The target is NADH:ubiquinone oxidoreductase 30kDa subunit domain-containing protein from unclassified Theionarchaea.

Target sequence, possibly a single domain: MKAEELIEQVKALLGKNLLTYSVGRRNRVFIKVKNGYHLQVVTFFHQLEGHLSVISSVDLGEELELVYHFEISPLQVGLKTSAPKTSPRIETISDIYPSAAWYEREAMEMMGFNIVNHPDPRHLFLPDEYTECPLRRY

Starting antibody Fv, with heavy and light chains each numbered sequentially: VH: QITLKESGPTLVKPTQTLTLTCTFSGFSEDLSKMWVSWIRQPPGKALEWLALIFLKNKTINNPSLKSRLTVTKDTSKNQVVLTMTNMDPVDTATYYCARNDIVLILAYWGQGTLVTVSS VL: DIQMTQSPSSLSTSVGDRVTITCRASQGILYNLAWYQQKPGKAPKLLIYEATTLQSGVASRFSGSGSGTDFTFTISSLQPEDVATYFCQQDRSWSLTFGQGTKLEIK

Predicted starting complex, target first:
């Protein structure tokens, strides 16, 4: 699938809820969507037989951002969505990609995301009683 | 002006295969980029979504009917084709094709074709 | 599947009256809801998408509100040409589902 084709399909799917996108070199695509609409895009990527490689997180200052890294051959796609740092709620994608649950737990533990409807929100690395988020900027 | 028109038989016998064609006209976009749904409405009943075709040959079928449905695009003829196997009198309905648009809404509809299944 | 339940199933009212129809989703669908008008023997016509946004060319007397699971469709002042059946449709899931419809008549 070509990058331009992917972007046109996401535009058709989301309309105004597609916030920004970019097409870089070497089939690199980034897409940022309004919070909650990432599920429609993840569903679309799953229908394209996309592979979820990793989920990373970014502290943008006033917002926290998740980046879902997908391989949709030959494309390398970063799907972004964000939430206010004061209410960092983002819906789980683990019903679509079960492997996401581990990356989402890391985000909850280290950055303080509230991953809504997560199947197992236990800590991966820190003791369960530890409540500070060591990678978040305060 | 975008126009969609359903064509095919209006009477089908039980167990036969229904083939309906949706012809697109008056559009500037390549059909290969359009998302197209088939929907039916039994007389006096609610609308039922049947299938969605997107890209050249990627389809999602209604799970209750998925083994009976095939949807294909013929971009050279500007047509989308629905095939539905093993027709039964309960499948009597008006069949519509529609173009999906922003957020999977159905902004453009054909006029519909009534298909009656009886012996 | 996400099930859509409309209320009422039918409604009879006078020209100039305010009409309100509700739609409830079996699970949260954000703003992924559309409203359609269908006249007898005709295909549905899209009126509202994203719960609140009027489709181009649709009269301003039509409006929508709500989010999540509870949605409302309103005609501020009923006109004779508004006699139709009205449906909601969710597009949160790619398995699209419709409400059973509300038949609107003028008494």
């Amino acid at each position: 699938m070509k990058a331009e084709e992917l972007i046109e399909q996401v535009k058709a799917l989301l309309g105004k809820n597609l916030l920004t996108y970019s097409v870089g070199r070497r089939n690199r695509v980034f897409i940022k969507v309004k919070n909650g609409y990432h599920l429609q895009v993840v569903t679309f990527f799953h229908q394209l037989e996309g592979h979820l490689s990793v989920i990373s997180s970014v502290d943008l200052g006033e917002e926290l951002e998740l980046v879902y890294h997908f391989e949709i051959s030959p494309l390398q796609v970063g799907l972004k969505t964000s939430a206010p740092k004061t209410s960092p709620r983002i819906e789980t994608i683990s019903d679509i990609y079960p492997s996401a649950a581990w990356y989402e737990r890391e985000a909850m533990e280290m950055m303080g995301f509230n991953i809504v409807n997560h199947p197992d929100p236990r800590h991966l690395f820190l003791p369960d009683e530890y409540t500070e988020c060591p990678l978040r900027r305060y | 002006q975008i126009t969609l028109k359903e064509s095919g038989p209006t009477l089908v016998k039980p167990t036969q295969t229904l083939t309906l064609t949706c012809t697109f006209s008056g559009f500037s976009e390549d059909l290969s980029k359009m998302w197209v749904s088939w929907i039916r409405q039994p007389p006096g009943k609610a609308l039922e979504w049947l299938a969605l075709i997107f890209l050249k040959n990627k389809t999602i079928n209604n799970p209750s009917l998925k083994s009976r449905l095939t949807v294909t695009k013929d971009t050279s003829k500007n047509q989308v084709v629905l095939t539905m196997t093993n027709m039964d009198p309960v499948d009597t309905a008006t069949y519509y094709c529609a173009r999906n648009d922003i957020v999977l809404i159905l902004a453009y509809w054909g006029q519909g074709t009534l298909v009656t299944v009886s012996s | 599947d996400i099930q859509m339940t409309q209320s009422p199933s039918s409604l009879s009212t006078s020209v100039g009256d305010r009409v309100t129809i509700t739609c409830r989703a079996s699970q949260g669908i954000l703003y992924n809801l559309a409203w359609y008008q269908q006249k007898p023997g005709k295909a549905p016509k899209l009126l509202i998408y994203e719960a609140t946004t009027l489709q181009s060319g649709v009269a301003s007397r039509f409006s929508g509100s709500g989010s999540g699971t509870d949605f409302t469709f309103t005609i501020s002042s009923l006109q004779p040409e508004d006699v139709a059946t009205y449906f909601c449709q969710q597009d949160r899931s790619w398995s699209l589902t419709f409400g059973q419809g509300t038949k609107l008549e003028i008494k």

Every structure and every effect on binding described here comes from calculation rather than measurement.

## Step 1: Light Tyr31

The first substitution is light tyrosine 31 to phenylalanine, in CDR-L1, where the tyrosine only grazes target Tyr37. Predicted binding is improved, and the variant becomes the template, the design on which further substitutions are made. Phe31 lies against target Gly36 and Tyr37, suggesting that the ring settles closer without its hydroxyl. Other contacts shift too: light Trp94 gains a hydrogen bond to target Gln40, while light Arg92 loses one to target Gly36.

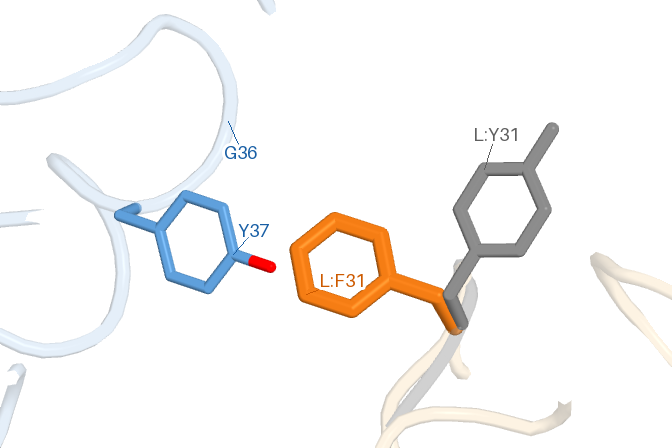
Light tyrosine 31 to phenylalanine, with the old side chain gray, the new one orange, and target Gly36 and Tyr37 blue. Throughout, dashed lines are the polar contacts of just the one model drawn; the description keeps to bonds found in a majority of the models.

## Step 2: Light Asp91

Light aspartate 91 to asparagine alters a CDR-L3 residue whose backbone hydrogen-bonds to target Gln40. The predicted gain is large, and the substitution joins the template. The backbone bond persists, light Asn32 now bonds to the same glutamine, and light Arg92 forms a salt bridge with target Asp95. Removing a negative charge may leave the neighboring arginine freer to pair with the target.

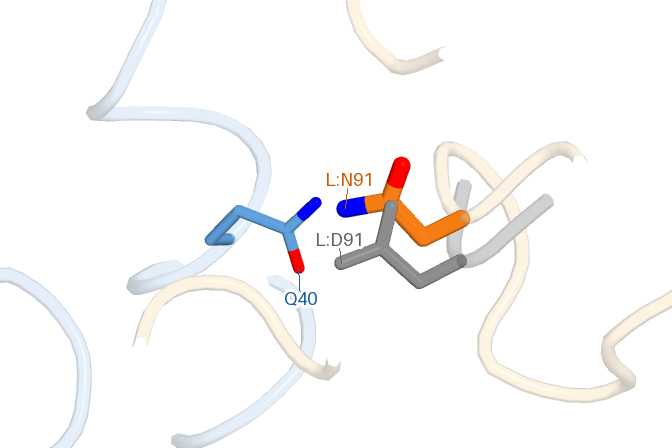
Light aspartate 91 to asparagine, beside target Gln40.

## Step 3: Light Glu50

In CDR-L2, light glutamate 50 to tryptophan replaces a side chain that rests against target Tyr37 and hydrogen-bonds to it. The variant scores far below the template and is set aside. Its complex cannot be modelled reliably, but the bulky indole probably fits poorly and cannot replace the carboxylate as a hydrogen-bond acceptor.

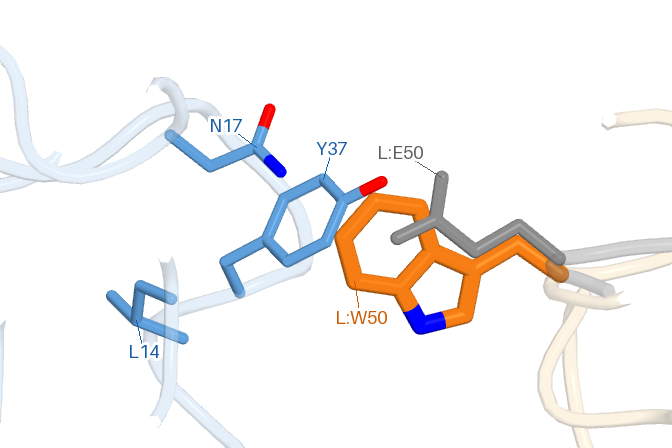
Light glutamate 50 to tryptophan, overlaid on the template's pose near target Leu14, Asn17 and Tyr37.

## Step 4: Heavy Leu55

Heavy leucine 55 to serine shortens a CDR-H2 side chain that touches target Met1 and Gln9. Predicted affinity falls sharply, so leucine stays. Serine makes no lasting contact with the target and is presumably too small and polar to cover this surface.

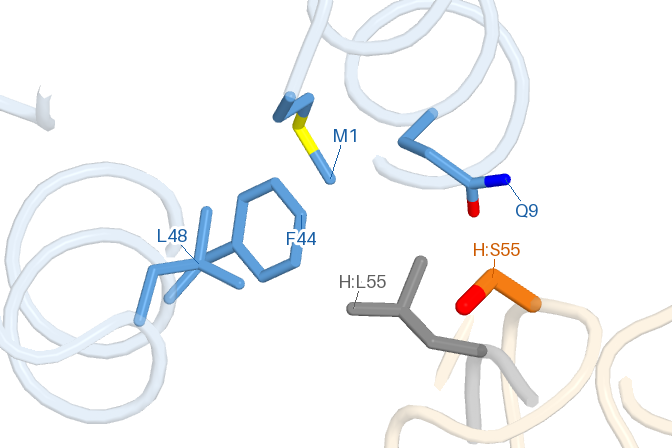
Heavy leucine 55 to serine, with target Met1, Gln9, Phe44 and Leu48.

## Step 5: Heavy Ile60

Next comes heavy isoleucine 60 to tyrosine, at a CDR-H2 position that leans on target Gln47. The calculation disfavors it, and the template stands. Tyrosine still reaches that glutamine, and light Arg92 gains a salt bridge with target Glu91, but the light chain loses contacts with target Gly36, Tyr37 and Gln40. The larger ring may nudge the whole antibody out of position.

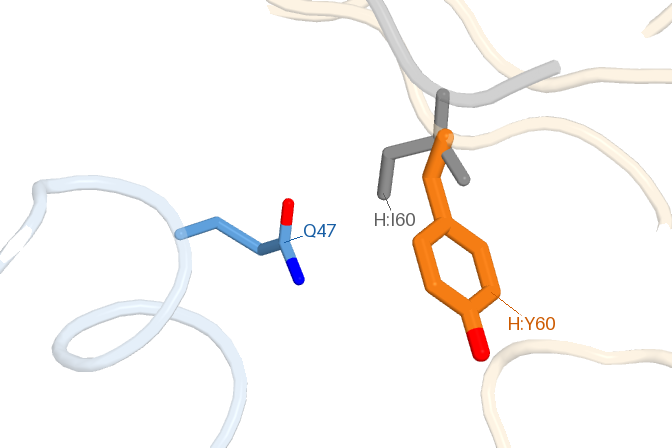
Heavy isoleucine 60 to tyrosine, next to target Gln47.

## Step 6: Heavy Phe54

Heavy phenylalanine 54 to arginine exchanges a CDR-H2 ring that sits on the helical target residues Phe44 and Gln47. A large predicted loss follows, and phenylalanine is retained. No dependable binding geometry emerges, though a flexible, charged side chain is plausibly a poor partner for the target's phenyl ring.

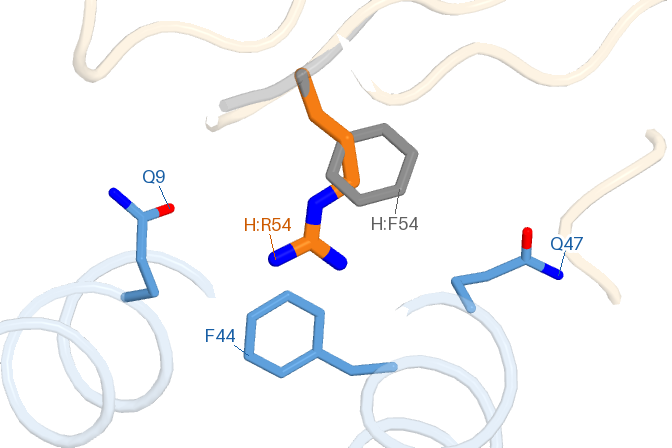
Heavy phenylalanine 54 to arginine, overlaid on the template's pose near target Gln9, Phe44 and Gln47.

## Step 7: Light Arg92

Light arginine 92 to proline changes a CDR-L3 residue that lies along target Leu39 and pairs with target Asp95. Predicted binding is greatly reduced, and the template keeps arginine. The variant's placement on the target is uncertain. Proline cannot form the salt bridge and may also distort the loop that carries light Asn91 and Trp94.

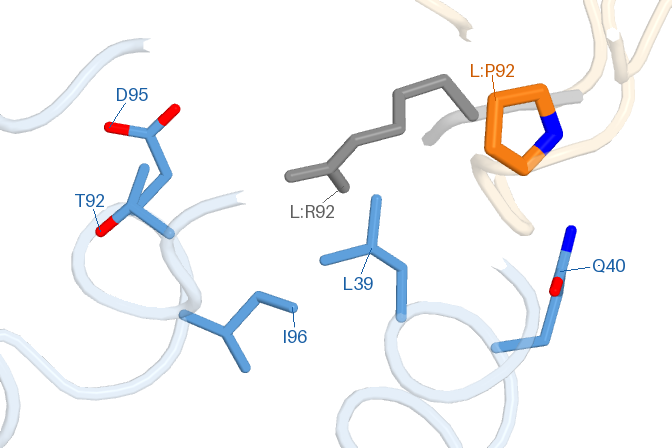
Light arginine 92 to proline, with target Leu39, Gln40, Thr92, Asp95 and Ile96.

## Step 8: Light Trp94

The substitution is light tryptophan 94 to leucine, in CDR-L3. The indole spans target Leu13, Thr43, Phe44 and Gln47 and hydrogen-bonds to target Gln40. Leucine scores below the template and is not adopted. It retains only target Thr43 and Phe44, apparently lacking the breadth to cover this helical surface, and its side chain offers no hydrogen bond.

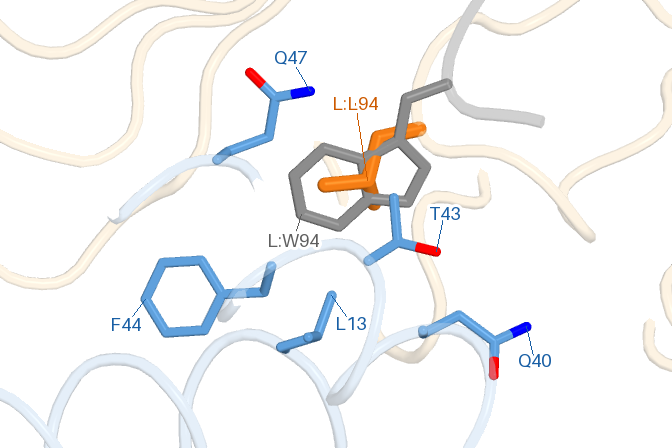
Light tryptophan 94 to leucine, among target Leu13, Gln40, Thr43, Phe44 and Gln47.

## Step 9: Heavy Leu55

Heavy leucine 55 to valine revisits the contact with target Met1 and Gln9. Predicted affinity falls, leaving the template as it is. Valine keeps both partners and adds target Phe44, while heavy Val103 loses touch with target Gln40. The local contacts do not explain the loss, but together with the larger penalty for serine it suggests that both nonpolar character and reach matter.

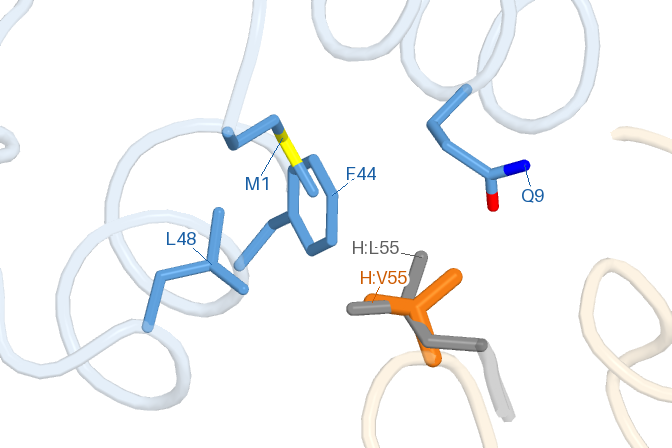
Heavy leucine 55 to valine, with target Met1, Gln9, Phe44 and Leu48.

## Step 10: Heavy Ile102

In CDR-H3, heavy isoleucine 102 to glycine removes a side chain that meets target Leu13 and Leu14. The result is a predicted loss, and isoleucine remains. Glycine merely brushes target Ala12 and Leu13, and heavy Val103 and light Asn32 both let go of target Gln40. Less hydrophobic burial and a looser loop are likely causes.

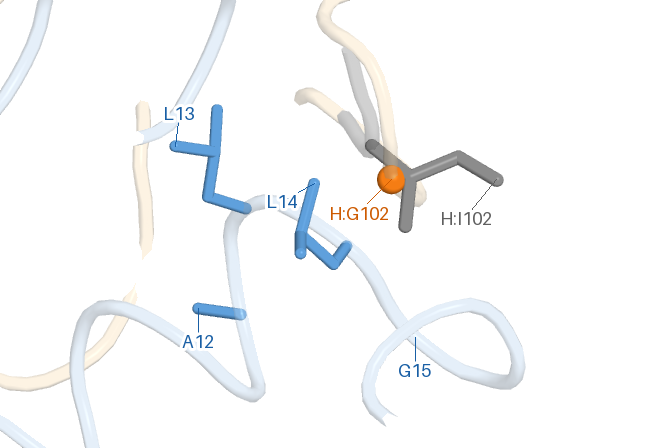
Heavy isoleucine 102 to glycine, near target Ala12, Leu13, Leu14 and Gly15.

## Step 11: Light Trp94

Light tryptophan 94 to phenylalanine puts a smaller aromatic ring where the indole bridges target Leu13 and the helix from Gln40 to Gln47. Predicted binding is reduced, so tryptophan is kept. Phenylalanine holds target Leu13, Thr43 and Phe44 but gives up Gln47 and the hydrogen bond to Gln40. Aromatic character alone seems insufficient.

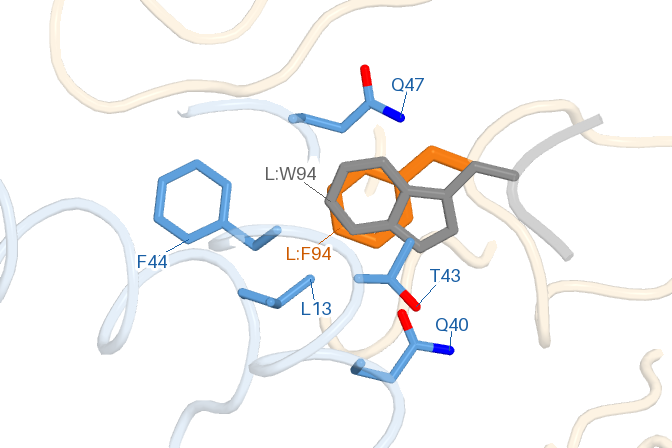
Light tryptophan 94 to phenylalanine, among target Leu13, Gln40, Thr43, Phe44 and Gln47.

## Step 12: Heavy Phe54

With heavy phenylalanine 54 to methionine, a flexible nonpolar chain replaces the ring on target Phe44 and Gln47. The substitution is strongly disfavored by the calculation and is dropped. Methionine keeps only target Phe44, and heavy Leu55 parts from target Met1, although heavy Lys56 reaches target Glu5. Since arginine also fares badly, the site probably prefers a flat, rigid ring.

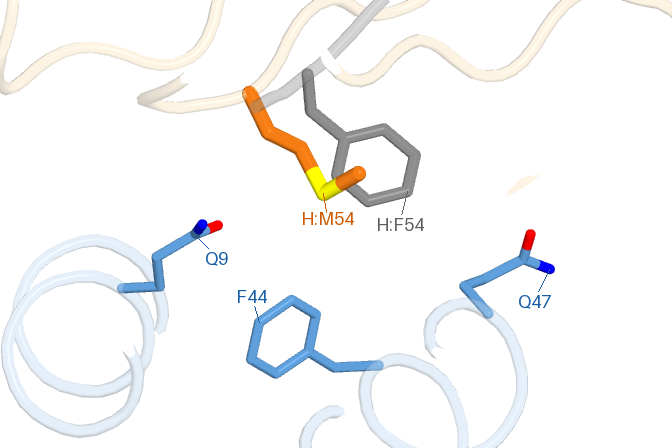
Heavy phenylalanine 54 to methionine, with target Gln9, Phe44 and Gln47.

## Step 13: Light Trp94

Light tryptophan 94 to tyrosine places another hydrogen-bonding aromatic at the contact with target Leu13, Gln40, Thr43, Phe44 and Gln47. It scores far below the template and is not carried forward. Tyrosine bonds to the backbone of target Gln40 and Phe44 and stays against that helix, but loses Leu13 and Gln47. Every replacement tried here misses target Gln47, which points to the indole's reach, though the contacts do not show why tyrosine fares worst.

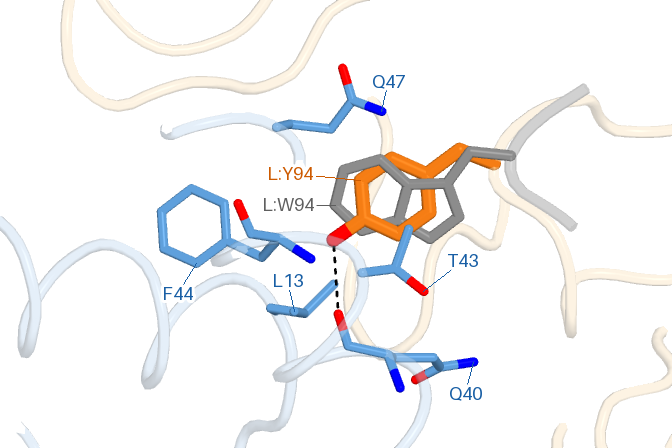
Light tryptophan 94 to tyrosine, among target Leu13, Gln40, Thr43, Phe44 and Gln47.

## Step 14: Light Phe31

Light phenylalanine 31 to alanine leaves a methyl group where the ring covers target Gly36 and Tyr37. Predicted affinity falls steeply, and phenylalanine stays. Alanine has no persistent target contact, light Asn32 loses its bond to target Gln40, and light Arg92 switches from target Asp95 to Glu91. The ring may both bury surface and steady its neighbors.

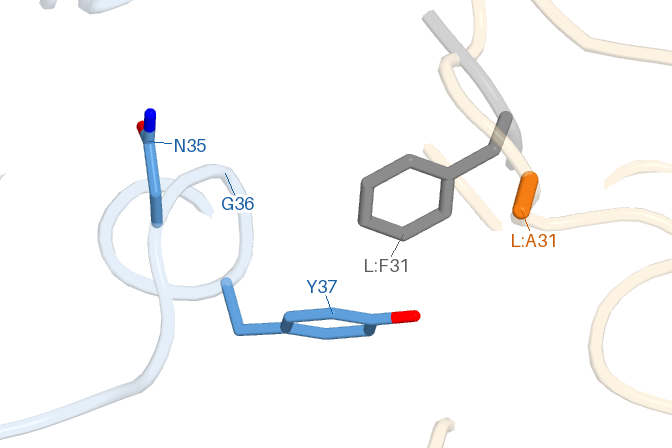
Light phenylalanine 31 to alanine, beside target Asn35, Gly36 and Tyr37.

## Step 15: Light Asn32

Light asparagine 32 to phenylalanine replaces a CDR-L1 amide that hydrogen-bonds to target Gln40. The variant scores above the template and takes its place. Phe32 nestles against target Tyr37 and Gln40, while light Phe31 slips off target Gly36. The added ring contact appears to outweigh the lost hydrogen bond.

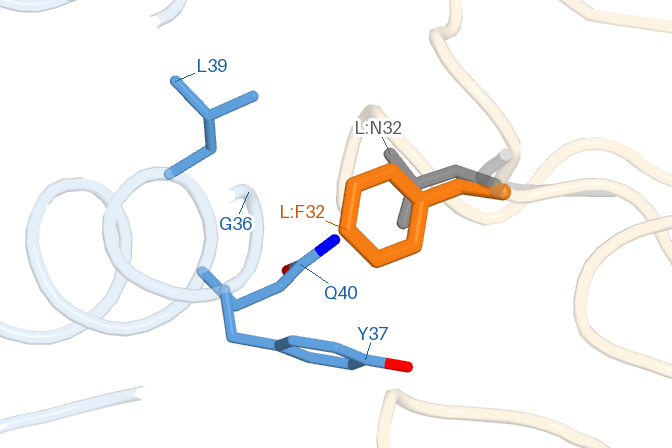
Light asparagine 32 to phenylalanine, with target Gly36, Tyr37, Leu39 and Gln40.

## The resulting design

The best design combines three light-chain substitutions: tyrosine 31 to phenylalanine, asparagine 32 to phenylalanine and aspartate 91 to asparagine. Its predicted binding is greatly improved over the start, and its interface is modelled with confidence.

Final sequence: VH: QITLKESGPTLVKPTQTLTLTCTFSGFSEDLSKMWVSWIRQPPGKALEWLALIFLKNKTINNPSLKSRLTVTKDTSKNQVVLTMTNMDPVDTATYYCARNDIVLILAYWGQGTLVTVSS VL: DIQMTQSPSSLSTSVGDRVTITCRASQGILFFLAWYQQKPGKAPKLLIYEATTLQSGVASRFSGSGSGTDFTFTISSLQPEDVATYFCQQNRSWSLTFGQGTKLEIK

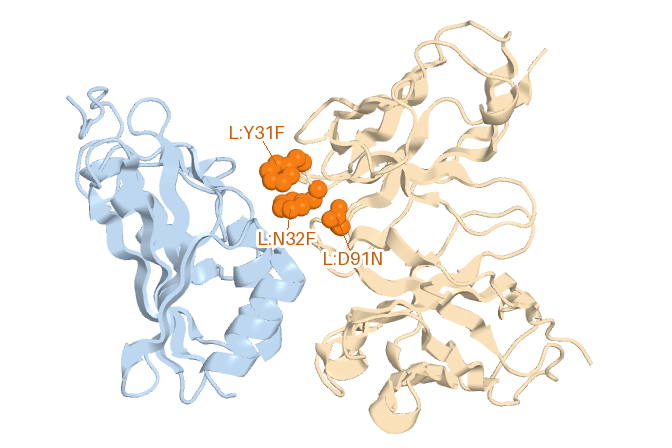
The final complex, with the target pale blue, the binder pale orange and the substituted side chains as orange spheres.

Around target Tyr37 and Gln40, the predictions favor phenylalanine at light 31 and 32, glutamate over tryptophan at light 50, and neutral asparagine over aspartate at light 91. Arginine at light 92 supplies a charge to pair with target Asp95.

On the helical surface around target Phe44 and Gln47, they favor tryptophan at light 94 and phenylalanine at heavy 54. Aliphatic side chains complete the interface: leucine at heavy 55 and isoleucine at heavy 60 and 102.

They disfavor shrinking the hydrophobic side chains at light 31 and 94 or heavy 55 and 102, a flexible chain at heavy 54, proline at light 92, and large rings at light 50 or heavy 60. Even chemically similar replacements bring predicted losses, so this target appears to select for shape as well as hydrophobicity.